The starting design was an antibody Fv directed against a DUF2513 domain-containing protein from a Pseudomonadota bacterium. All structures and binding effects described here were predicted by computation rather than measured.

Target: MKRIRLLLLKILRHLRDNGGNGGYATSPDFSPEYSKEQVDYHIHLCREAGLVRCTDVQCGNGELKTELVLTWQGHEYLDDNRD

Starting design: VH: QVQLQQSGADLVRPGASVKLSCTASGFTITDYNMHWVKQRPEQGLEWIGRIDPEKGTAKYAPKFQDKATLTADTSSNTAYLQLSSLTSEDTAVYYCGRGSDLDSWGQGTTLTVSS VL: DIVMTQSQKLMSTSVGDRVSITCKASQIVFFLLAWYQQKPGQSPKPLIYLADVRFTGVPDRFTGSGSGTDFTLTINNVQSDDLADYFCLQDYRSPPTFGAGTKLELK

Residues are numbered sequentially along each chain. The heavy chain made largely polar contacts with the target's C-terminus, Asp79 to Asp83, and with Arg5. The light chain covered target Arg3 and a mostly helical surface including Leu8, Leu45, Ala49 and Tyr77. Each design was made from the best so far, called the baseline.

## Design 1

Light-chain D52G+Y92K replaced an aspartate salt-bridged to target Arg3 and a tyrosine hydrogen-bonded to target Gln73 and the Ala49 backbone. The pair sharply lowered predicted affinity. No reliable binding pose emerged, and either lost anchor could have been responsible.

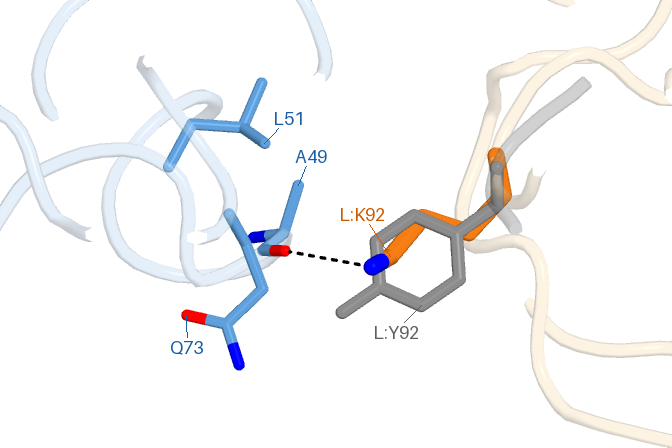
Light-chain Y92K is shown near target Ala49, Leu51 and Gln73, with the old side chain gray, the new one orange and target residues blue. The close-ups each come from a single predicted structure, whose polar contacts are dashed; only those that persist from model to model count as bonds in the text.

## Design 2

Heavy-chain S100F replaced a serine hydrogen-bonded to target Arg5 and Asn81. It probably left the Fv binding about as tightly. The phenylalanine lay against both residues, perhaps making up for the lost hydrogen bonds. The baseline was kept.

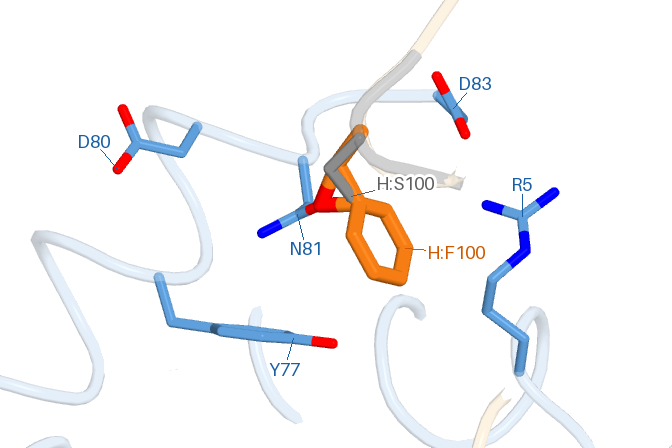
Heavy-chain S100F is shown with target Arg5 and Asn81.

## Design 3

Light-chain D91F replaced an aspartate that only grazed target Tyr77 and Asn81. The variant's predicted affinity stayed roughly level, and the baseline stood. Despite its size, the ring made equally marginal contact.

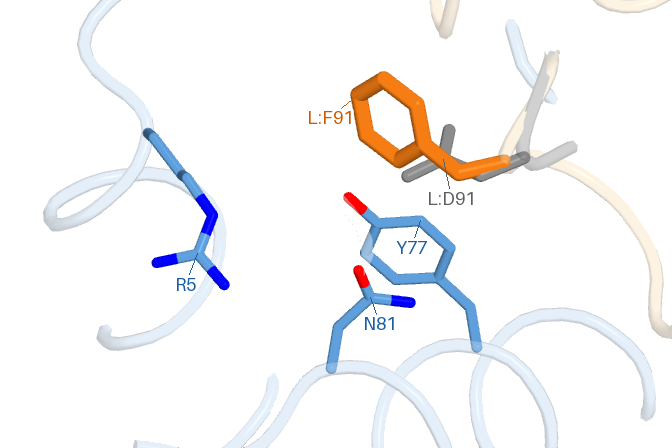
Light-chain D91F is shown with target Tyr77 and Asn81.

## Design 4

Light-chain F30Y+R93K altered a phenylalanine resting on target Glu48 and Ala49 and an arginine just reaching target Gln73. The pair was about neutral for predicted binding and was not adopted. Both contacts persisted, as might be expected with the ring and the charge conserved.

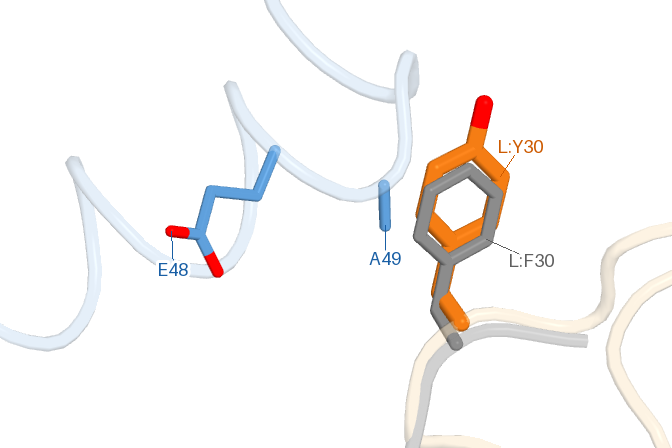
Light-chain F30Y is shown with target Glu48 and Ala49.

## Design 5

Heavy-chain N33H + light-chain F30V replaced an asparagine hydrogen-bonded to target Arg82 and the Asp79 and Asp80 backbones, and the ring over target Glu48 and Ala49. Predicted affinity fell far below the baseline. The complex could not be modelled with confidence, and the effects of the changes could not be separated.

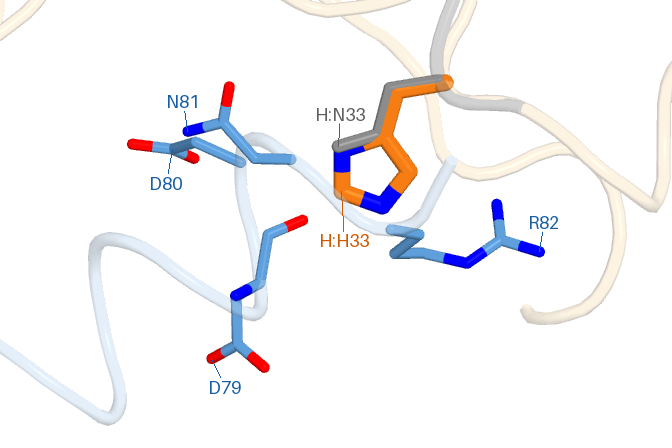
Heavy-chain N33H, overlaid on the earlier design's pose, is shown with target Asp79 to Arg82.

## Design 6

Light-chain L32F replaced a leucine in contact with target Tyr77. It probably left the Fv binding more tightly, and became the baseline. The phenylalanine kept Tyr77 and also reached target Ala49 and Leu51, apparently filling a hydrophobic space that leucine had only partly occupied.

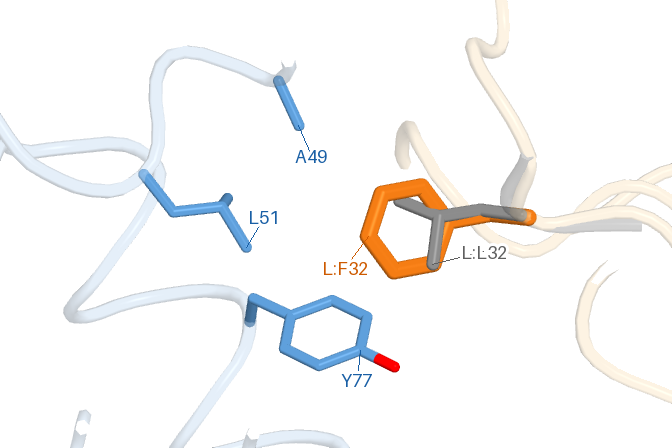
Light-chain L32F is shown with target Ala49, Leu51 and Tyr77.

## Design 7

Heavy-chain N33Y + light-chain Y49H replaced the asparagine bonded to the target's Asp79 and Asp80 backbones and a framework tyrosine that now only skimmed target Arg5. Predicted affinity rose, and both changes were carried forward.

Heavy-chain Tyr33 kept the Asp79 bond and lay along target Asp80, Asn81 and Arg82. Heavy-chain Arg50 also bonded to the Asp79 backbone, while heavy-chain Asp52 lost its packing against Arg82. Light-chain His49 remained peripheral. The tyrosine's broader coverage is a plausible explanation, although neither change was tested alone.

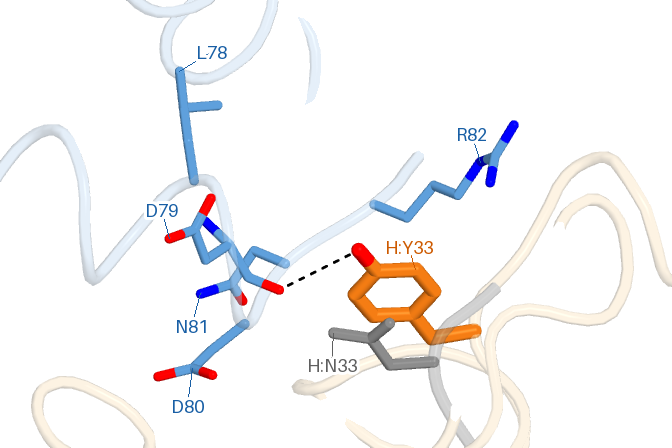
Heavy-chain N33Y is shown with target Asp79 to Arg82.

## Design 8

Heavy-chain D31L + light-chain F31L replaced an aspartate at the fringe of target Arg82 and Asp83 and a phenylalanine seated among target Arg3, Leu8, Leu45 and Ala49. The pair hurt predicted binding. Heavy-chain Leu31 stayed marginal, while light-chain Leu31 retained only Arg3, suggesting that it was too short to reach the hydrophobic patch.

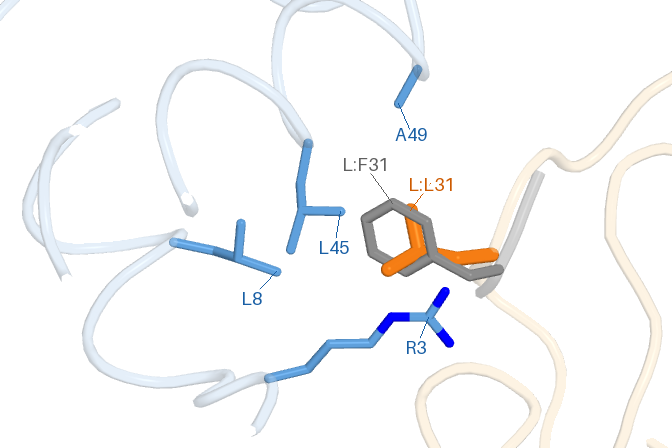
Light-chain F31L is shown with target Arg3, Leu8, Leu45 and Ala49.

## Design 9

Heavy-chain R50P replaced the arginine bonded to the target's Asp79 backbone. Relative to the baseline, it lowered predicted affinity. Proline made no lasting target contact, and heavy-chain Tyr33 lost target Asn81, although light-chain His49 settled against target Arg5. Proline may also have strained the local backbone, and the positive charge near the target's aspartates was gone.

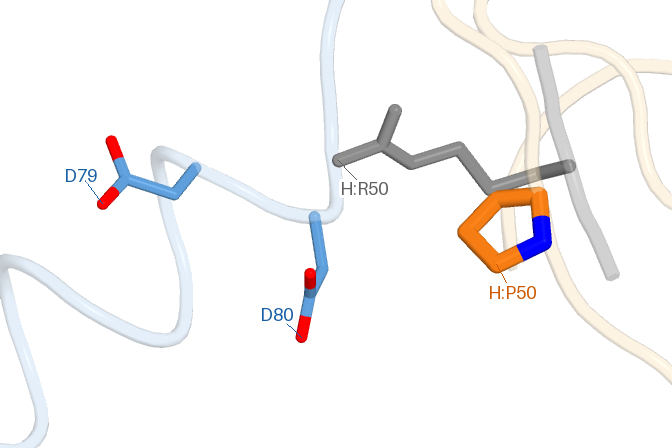
Heavy-chain R50P is shown with target Asp79 and Asp80.

## Design 10

Light-chain F31L+R93N replaced the ring on the target's Leu8, Leu45 and Ala49 patch and the arginine grazing target Gln73. It probably left the Fv binding far less tightly. Light-chain Leu31 again held only target Arg3, and Asn93 stayed marginal. The vacated patch likely contributed, but the contacts did not explain why this loss exceeded that of design 8.

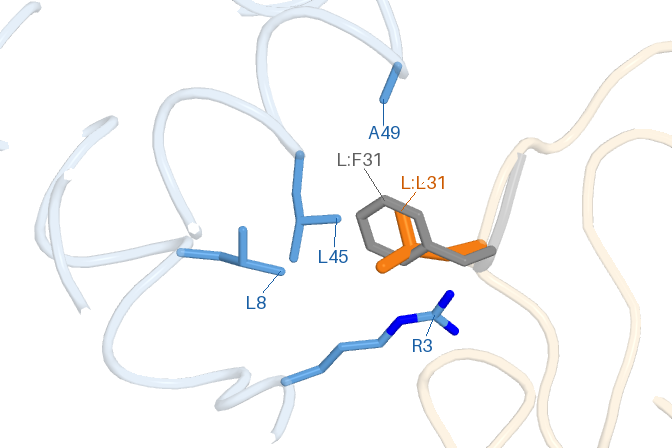
Light-chain F31L is shown beside target Arg3, Leu8, Leu45 and Ala49.

## Design 11

Heavy-chain Y33E replaced the tyrosine spanning target Asp79 to Arg82. The variant's predicted affinity sank below the baseline. Glutamate touched target Arg82 and bonded to its backbone, but gave up the other contacts and sat near target Asp83, where like charges probably repelled. Elsewhere, heavy-chain Asp52 regained packing against Arg82 and light-chain Leu50 lost target Leu8.

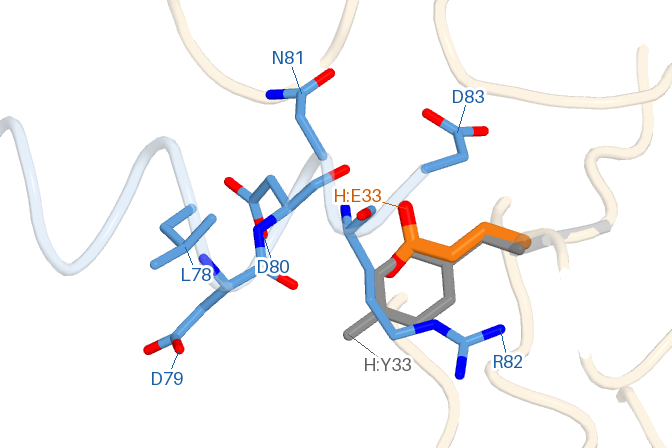
Heavy-chain Y33E is shown with target Asp79 to Asp83.

## Design 12

Heavy-chain Y33W + light-chain L50A replaced the same tyrosine and a leucine lying across target Arg3, Ile4, Arg5 and Leu8. The pair severely hurt predicted binding. No dependable pose was found. Tryptophan's bulk, the missing tyrosine hydroxyl or a cavity left by alanine could each have contributed.

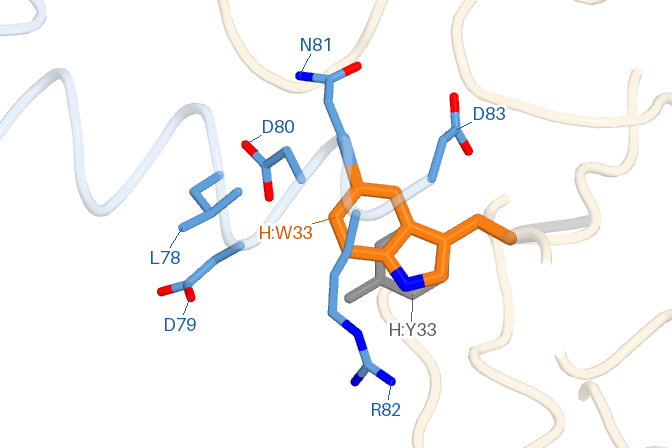
Heavy-chain Y33W is shown with target Asp79 to Asp83.

## Design 13

Light-chain F31E replaced the phenylalanine contacting target Arg3, Leu8, Leu45 and Ala49. It greatly lowered predicted affinity. Glutamate kept only Arg3 and came close to target Glu48, while light-chain His49 gained contact with target Arg5. Charge repulsion probably compounded the loss of hydrophobic contact also seen with leucine.

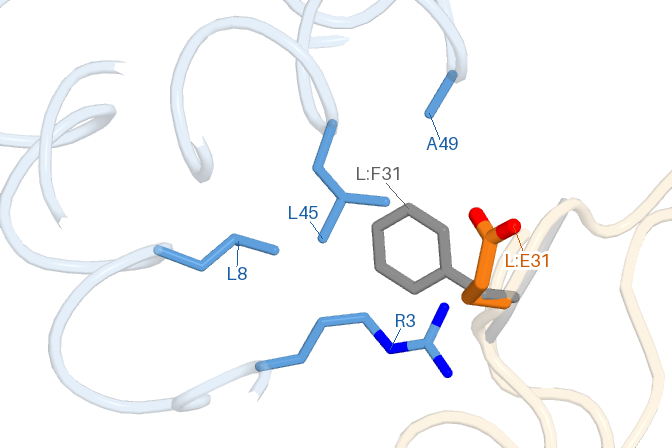
Light-chain F31E is shown with target Arg3, Leu8, Leu45 and Ala49.

## Design 14

Heavy-chain A58S + light-chain D91S replaced an alanine without sustained target contact and the aspartate grazing target Tyr77 and Asn81. The pair probably left the Fv binding more tightly, and became the baseline.

Neither serine added contacts, but other heavy-chain residues shifted. Tyr33 gained a backbone hydrogen bond to target Asp83, and Ser100 bonded to the target's Asp80 backbone and took over from Tyr33 against Asn81. The bonds from Arg50 to target Asp79 and from Ser100 to target Arg5 were lost. The benefit therefore seemed indirect. Charge removal alone was an unlikely explanation, since D91F had been about neutral on the starting design.

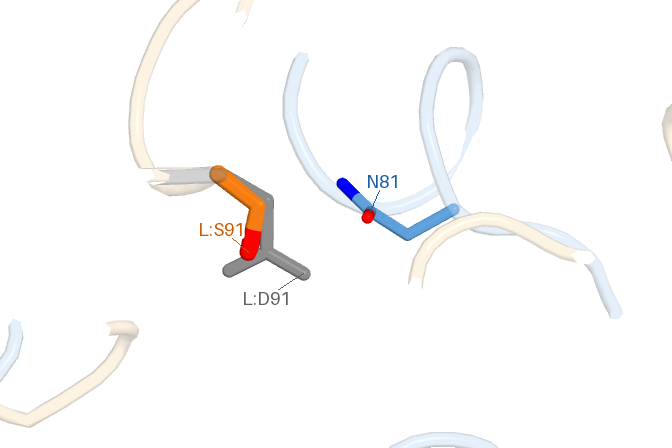
Light-chain D91S is shown with target Asn81.

## Design 15

Heavy-chain T30R + light-chain F30L replaced a threonine now only brushing target Arg82 and the ring over target Glu48 and Ala49. Predicted affinity sank far below the baseline. No trustworthy pose was obtained. As in design 5, the loss of the ring was a possible cause, but the new arginine might also have repelled Arg82.

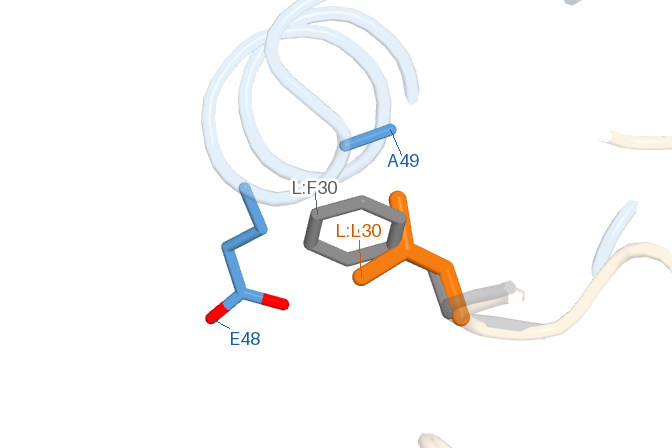
Light-chain F30L is shown with target Glu48 and Ala49.

## Design 16

Light-chain F32V+S94K replaced the phenylalanine against target Ala49, Leu51 and Tyr77 and a serine at the edge of target Asp80. The pair badly hurt predicted binding. Valine reached only Tyr77, lysine formed no salt bridge with Asp80, and light-chain Tyr92 lost contact with Leu51. Reopening the space filled in design 6 was the likeliest cause.

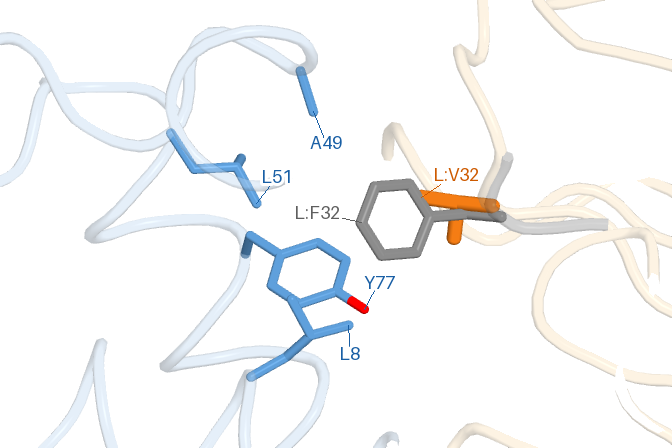
Light-chain F32V is shown with target Ala49, Leu51 and Tyr77.

## Final design

Design 14 was the best overall, with a confidently modelled interface and much higher predicted affinity than the start. It carried heavy-chain N33Y+A58S and light-chain L32F+Y49H+D91S.

Final sequence: VH: QVQLQQSGADLVRPGASVKLSCTASGFTITDYYMHWVKQRPEQGLEWIGRIDPEKGTSKYAPKFQDKATLTADTSSNTAYLQLSSLTSEDTAVYYCGRGSDLDSWGQGTTLTVSS VL: DIVMTQSQKLMSTSVGDRVSITCKASQIVFFFLAWYQQKPGQSPKPLIHLADVRFTGVPDRFTGSGSGTDFTLTINNVQSDDLADYFCLQSYRSPPTFGAGTKLELK

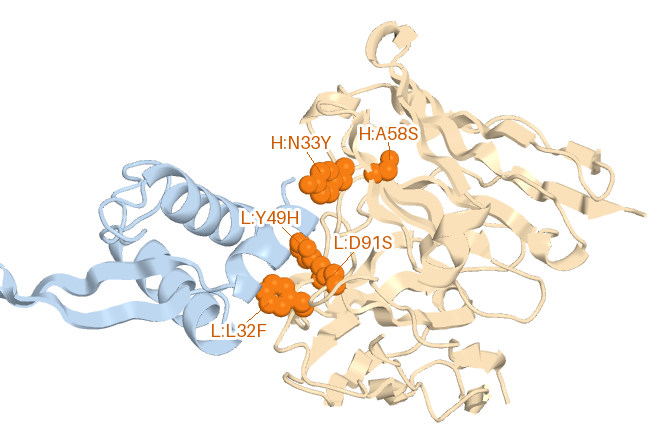
The final complex is shown with the target pale blue, the Fv pale orange and the side chains differing from the start as orange spheres.

The predictions favored aromatic side chains on the target's hydrophobic surface: light-chain Phe31 against Leu8, Leu45 and Ala49, Phe32 against Ala49, Leu51 and Tyr77, and phenylalanine or tyrosine at position 30 over Glu48 and Ala49. Light-chain Leu50 and Tyr92 completed this face, though neither was varied alone.

Along the target's C-terminus, they favored heavy-chain Tyr33, which combined a broad ring with a backbone-binding hydroxyl. Complementary charges surrounded these contacts, although their contributions were not isolated: heavy-chain Asp52 and Glu54 paired with target Arg82, heavy-chain Lys59 with Asp80, heavy-chain Asp101 with Arg5, and light-chain Asp52 with Arg3.

The predictions disfavored acidic residues at light-chain 31 and heavy-chain 33, proline at heavy-chain 50, and designs with smaller aliphatic residues in place of the rings at light-chain 30 to 32.